# Side-chain replacements in a FabZ minibinder

The surface covered by this 69-residue minibinder comprised a largely hydrophobic helix, an exposed strand edge and the surrounding loops. It belonged to the 3-hydroxyacyl-ACP dehydratase FabZ from the PVC group, an enzyme of bacterial fatty acid synthesis.

Target sequence: MELPVFANVYNKSGEELLPHRPPFLFVDTLISADETGALGEYTYTEEKNSFFKGHFPDFPVVPGVVLVESMAQVAGAALVARNALGGKDKTASFLLAAVENARFRRPVRPGDKLVTVVNYVRLRPKLGVFALKGYVGDELAAECEVKCVLGEKDK

Starting binder: GLKEFIEKLEKAIEYLKKNDPNVSPIELYFLELELMILKNMDEEEFKRWGEIFFGFAFNAVREYEKAIS

Predicted complex (target, then binder):
Amino acid sequence: MELPVFANVYNKSGEELLPHRPPFLFVDTLISADETGALGEYTYTEEKNSFFKGHFPDFPVVPGVVLVESMAQVAGAALVARNALGGKDKTASFLLAAVENARFRRPVRPGDKLVTVVNYVRLRPKLGVFALKGYVGDELAAECEVKCVLGEKDK
Amino acid sequence: GLKEFIEKLEKAIEYLKKNDPNVSPIELYFLELELMILKNMDEEEFKRWGEIFFGFAFNAVREYEKAIS
Repeated sequence: MELPVFANVYNKSGEELLPHRPPFLFVDTLISADETGALGEYTYTEEKNSFFKGHFPDFPVVPGVVLVESMAQVAGAALVARNALGGKDKTASFLLAAVENARFRRPVRPGDKLVTVVNYVRLRPKLGVFALKGYVGDELAAECEVKCVLGEKDK
Repeated sequence: GLKEFIEKLEKAIEYLKKNDPNVSPIELYFLELELMILKNMDEEEFKRWGEIFFGFAFNAVREYEKAIS
């Protein structure tokens, strides 16, 4: 399976683009984005991700909620990067308002790199609807559709 | 089932908000997000993957049930 190619290559860290910080930053790199979507990635490790201690001590697995949050953060990073390229200096905030049709296809474990493909279903000034797919290697691990309230710094 | 689990999780979250002054805002955020995901999830998907991916929610329900028993 080949990942989609988006026209603008950024290769920027999630920390550069998002207000989130460890332990709630789940984007290592925004690889590329354009007007249709985005590509980003995050590698899970026990060192970075303390939730593995409790989920689960004898069977470490990334919680589904973390997968959804990580994929949504790639969408947020893409919107910030596109606005920065447009000459506007905005800090976006993302609030997940709905998650629909979440499907999990395999566990994601310590050492796995999740590659997230974002496609914009609908993008309005204050509302984004994104189709999200997360891959480990060539295997689909998670997918969903999310609605996010978009804004600046105040939330 | 999924519907019953959602109802229990709603109660567990409410209980934590009211009765645990030390609960992390972050833990509450993730529990609320898990609730949001589960409310729009297919029953068959929940049966297959629920216990693997929603450990925070299952733990919260388990601890709530212990607290009220």

All structures and outcomes here were computed from models of the interface, and none was measured. Each step made one replacement in the parent sequence, meaning the best design up to that point.

## F56Q

In binder helix 4, F56 lay against target H55, P63 and V65. There was reason to expect that F56Q would weaken binding. Glutamine only grazed H55 and P63, probably lacking the broad nonpolar face needed to cover this patch. F56 was kept.

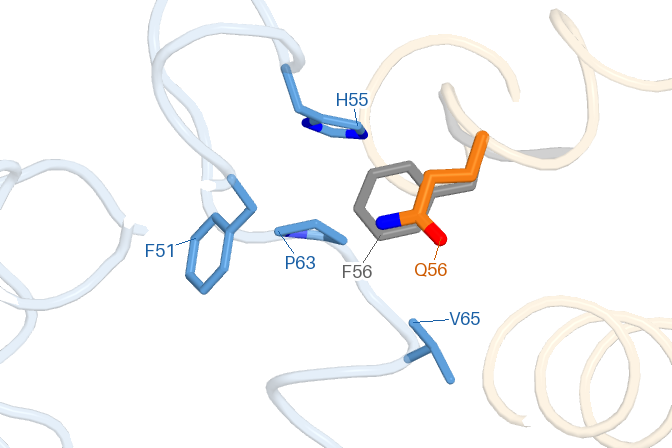
F56Q with target F51, H55, P63 and V65; close-ups show the old side chain in gray, the new one in orange and target residues in blue. The close-ups each come from a single predicted structure, whose polar contacts are dashed; the discussion ignores those that don't recur across predictions.

## I37P

I37, in binder helix 2, touched target V65, V68 and V99. The binder with I37P was predicted to bind far less avidly than the parent sequence. It could not be placed reliably on the target. Proline lacks a backbone NH, so it may have distorted the helix as well as removing hydrophobic bulk. I37 stayed.

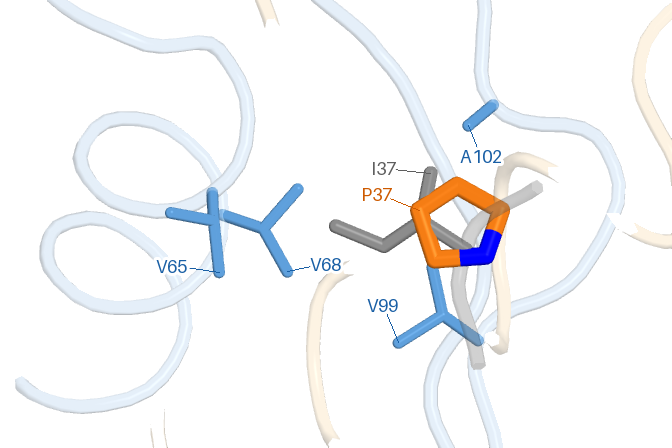
I37P with target V65, V68, V99 and A102.

## F54K

F54, in the loop between binder helices 3 and 4, rested on target F104. Following F54K, predicted binding was about as tight as before. Lysine touched target F56 and made a backbone hydrogen bond to target H55. Binder R48 gained a hydrogen bond to the target F104 backbone while binder W49 lost one, so gains and losses may have cancelled. The replacement was not adopted.

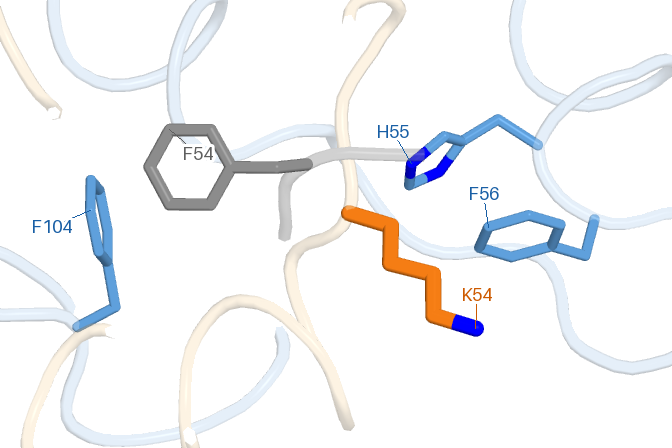
F54K with target H55, F56 and F104.

## M36V

From binder helix 2, M36 lay along target strand residues A97, A98 and V99. M36V was expected to make binding weaker. Valine retained A98 and V99 but lost A97, suggesting that a long, flexible side chain followed the strand better. M36 remained.

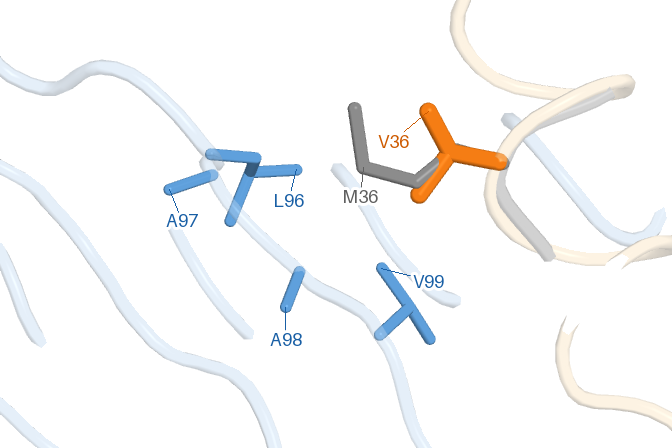
M36V with target L96, A97, A98 and V99.

## F30D

F30, also in binder helix 2, nestled against target F24, F26 and V65. With F30D, the binder was predicted to bind less avidly than the parent sequence. Its position on the target became uncertain, plausibly because a small, charged group suited this oily patch poorly. F30 was retained.

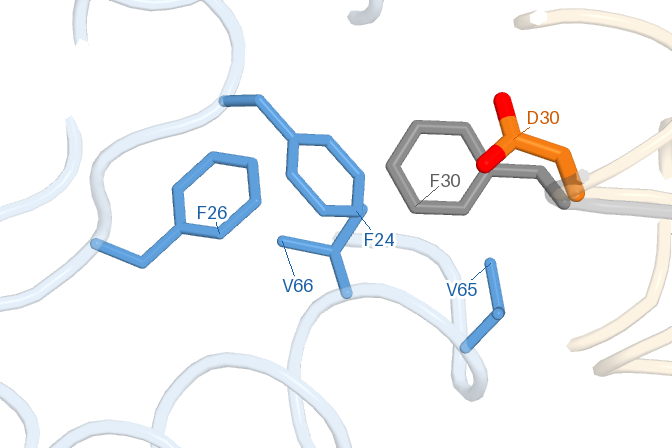
F30D with target F24, F26, V65 and V66.

## F53Q

In binder helix 3, F53 contacted target G64, L67, F104, R106 and P107, and shared a backbone hydrogen bond with G64. Following F53Q, modelled binding was tighter. Glutamine kept that bond, added another to the G64 backbone and still touched F104, but no longer lay against L67, R106 or P107. A slimmer, more flexible side chain may have fitted more comfortably. F53Q entered the parent sequence.

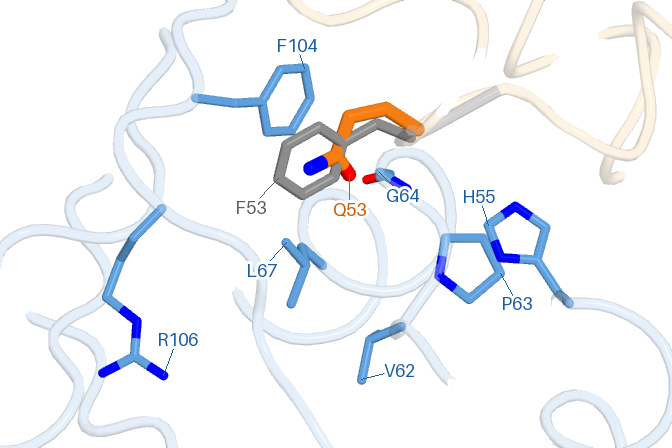
F53Q with target H55, V62, P63, G64, L67, F104 and R106.

## N40G

N40, in binder helix 2, touched target E100 and hydrogen-bonded to the backbones of target V99 and N101. There was reason to expect stronger binding from N40G. Glycine kept only the backbone-to-backbone bond with N101. Having no side chain perhaps let the helix settle against the strand edge. N40G was carried forward.

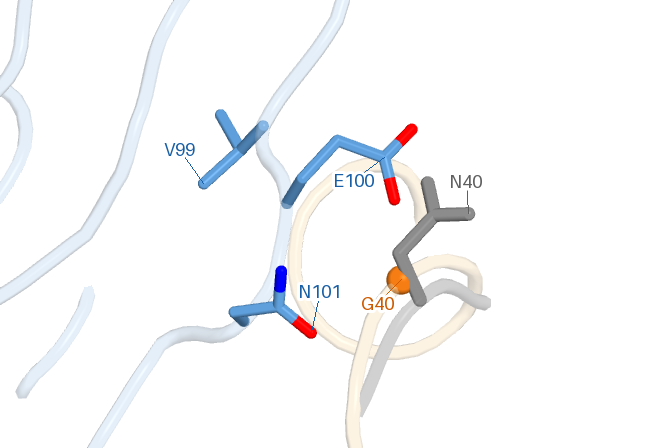
N40G with target V99, E100 and N101.

## I52M

I52, in binder helix 3, made only glancing contact with target H55, F56 and V61. The I52M binder was predicted to bind far less avidly than the parent sequence. Methionine reached target F59 and P107, and binder M41 and E51 also gained contacts, none of which explained the decline. I52 stayed.

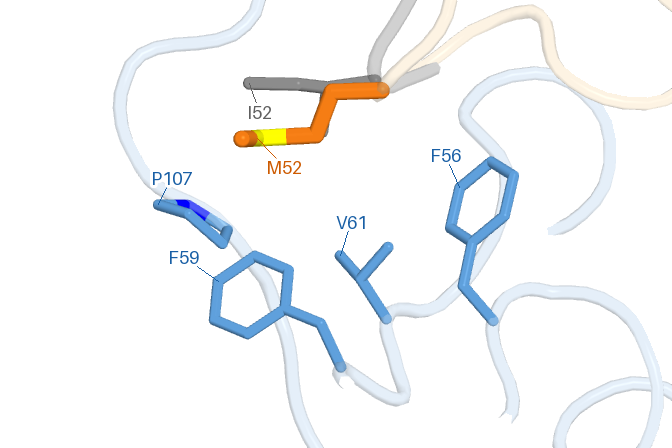
I52M with target F56, F59, V61 and P107.

## E34Q

E34, in binder helix 2, leaned on target V65. Following E34Q, computed binding was much tighter. Glutamine touched the same valine, while binder F56 gained target F51 and G54 and binder F30 lost target F26. The two side chains are similar in shape, so the likely benefit was removing a charge from a nonpolar surface. E34Q joined the parent sequence.

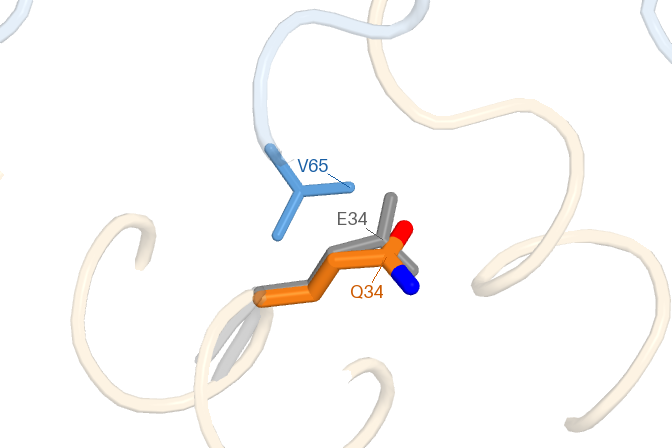
E34Q with target V65.

## Q53E

Binder Q53 touched target G64 and F104 and hydrogen-bonded to the G64 backbone. Q53E was expected to weaken binding. Glutamate preserved all these contacts, which pointed to the cost of partly burying a negative charge. Q53 was kept.

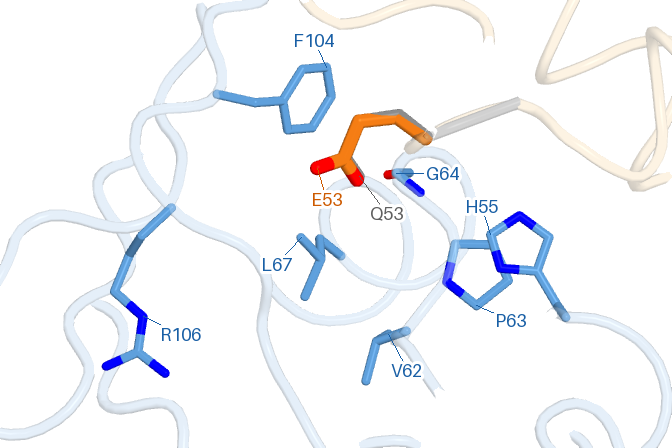
Q53E with target H55, V62, P63, G64, L67, F104 and R106.

## G40D

Binder G40 met the target through a backbone hydrogen bond with N101. The binder with G40D was predicted to bind less avidly than the parent sequence. Aspartate bonded to the N101 backbone and pressed against target E100. Binder D42 gained a salt bridge with target R103, but binder M36 lost target L96. Crowding, perhaps compounded by repulsion from E100, was a plausible cause. G40 remained.

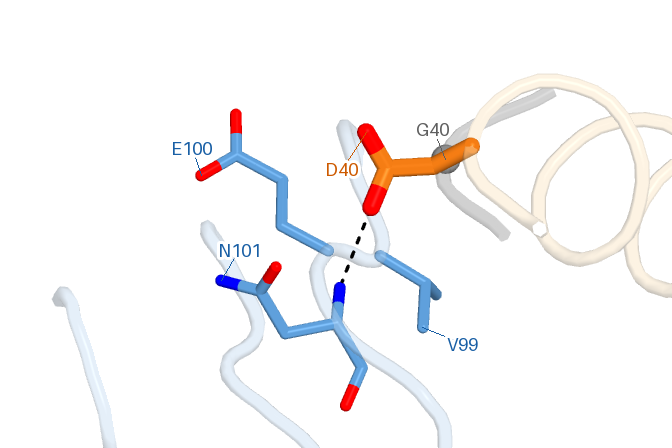
G40D with target V99, E100 and N101.

## E45Q

E45, in binder helix 3, lay against target R103 and hydrogen-bonded to the target F104 backbone. Following E45Q, predicted binding was essentially unchanged. Glutamine made both contacts, suggesting that the charge mattered little despite the neighboring arginine. The parent sequence kept E45.

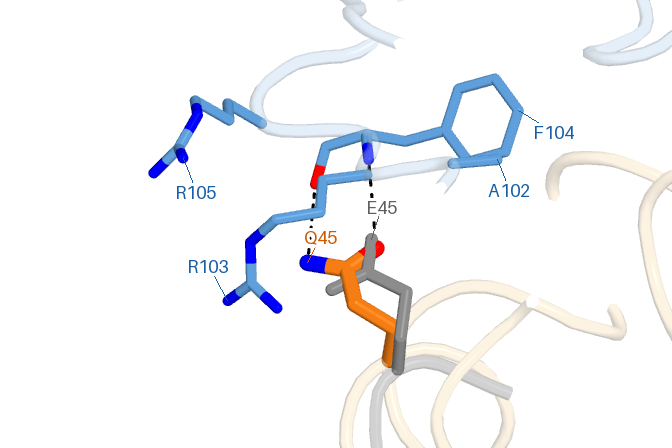
E45Q with target A102, R103, F104 and R105.

## M36Y

In the parent sequence, binder M36 now spanned target L96 through V99. There was reason to expect that M36Y would make binding much weaker. Tyrosine touched only A97. Its rigid ring, like the short valine, apparently could not follow the strand as methionine did. M36 was retained.

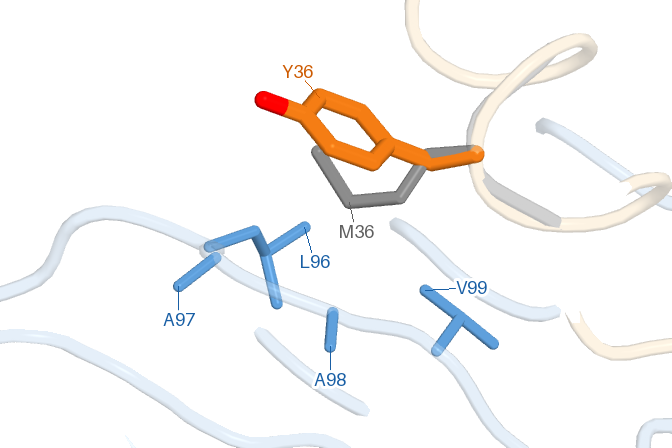
M36Y with target L96, A97, A98 and V99.

## Q53M

Binder Q53 sat against target G64 and F104, bonding to the G64 backbone through both its main chain and side chain. The Q53M binder was predicted to bind about as avidly as the parent sequence. Methionine kept everything except the side-chain hydrogen bond, so that bond seemed dispensable. A flexible, uncharged side chain best accounted for all the variants here. Q53 stayed.

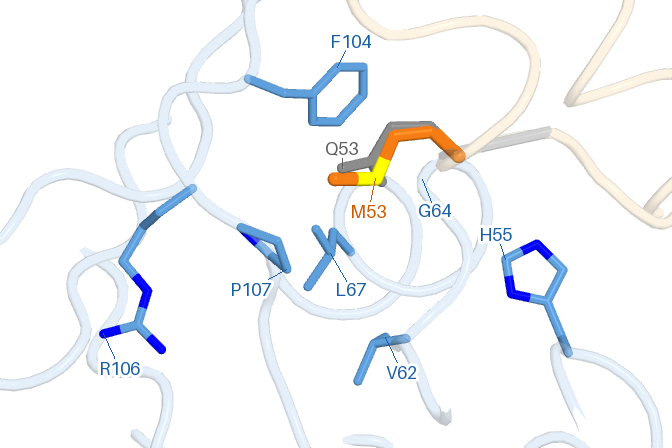
Q53M with target H55, V62, G64, L67, F104, R106 and P107.

## G40I

Binder G40 offered only its backbone hydrogen bond to target N101. Following G40I, modelled binding was far weaker. Isoleucine touched target E100, N101 and A102 but lost that bond. The salt bridge from binder D42 to target R103 reappeared, while binder M36 lost target L96 and binder M41 lost target F104. The branched side chain probably wedged the surfaces apart. G40 was kept.

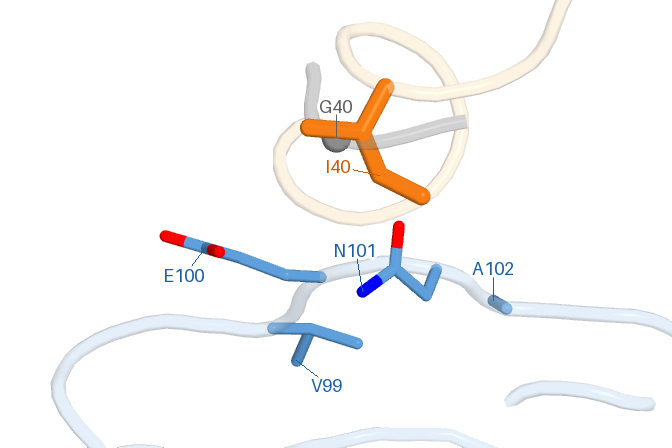
G40I with target V99, E100, N101 and A102.

## M41F

M41, in the loop after binder helix 2, rested on target F104. M41F was expected to make binding weaker. Phenylalanine still touched F104, and binder I37 now did too, but binder G40 and E45 lost their hydrogen bonds to the target backbone and binder M36 lost target L96. The ring may have displaced its neighbors. M41 remained.

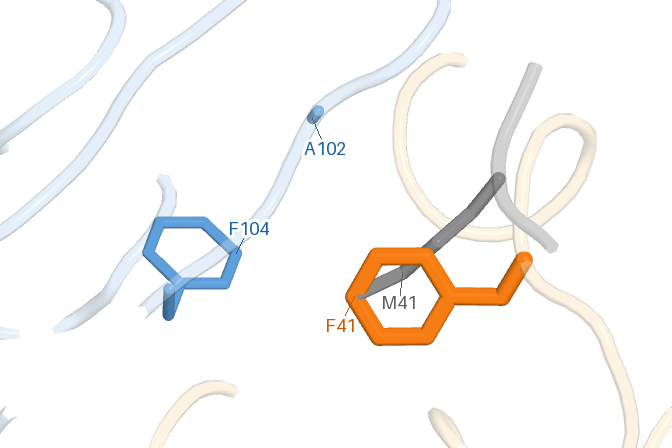
M41F with target A102 and F104.

## The resulting design

The best design combined F53Q, N40G and E34Q. It was predicted to bind far more strongly than the starting binder, and its interface was modelled with confidence.

Final binder: GLKEFIEKLEKAIEYLKKNDPNVSPIELYFLELQLMILKGMDEEEFKRWGEIQFGFAFNAVREYEKAIS

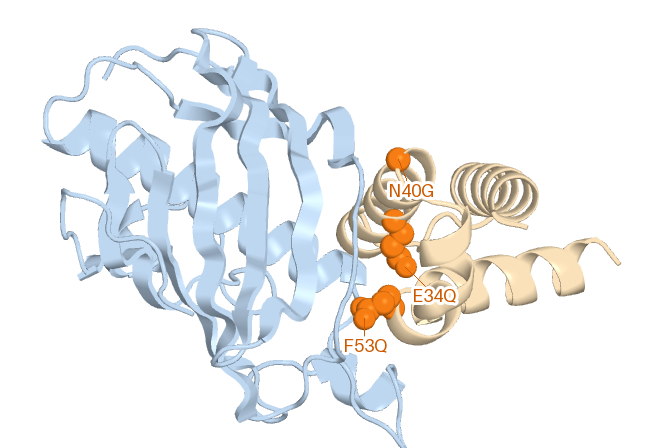
The whole final complex, with the target in pale blue, the binder in pale orange and side chains that differ from the start as orange spheres.

## What this target wanted from a binder

The predictions favored a hydrophobic core of binder residues: F30 against target F24 and V65, I37 among the target valines, M36 along the L96–V99 strand and F56 over target H55 and P63. Flexible methionine was preferred to the alternatives tried at binder positions 36 and 41. Binder Y29, L33 and W49 also contributed contacts but were never varied.

Beside target V65 and G64, the predictions favored uncharged side chains, with glutamine at binder position 34 and glutamine or methionine at 53. Glycine was best at binder position 40, against the target backbone at N101. Binder positions 45 and 54 tolerated glutamine and lysine, respectively.

The models argued against negative charge at binder positions 30, 34, 40 and 53, rings at 36, 41 and 53, bulk at 40, proline at 37, methionine at 52 and glutamine at 56. Overall, they favored close fit and suitable charge over simply adding contacts.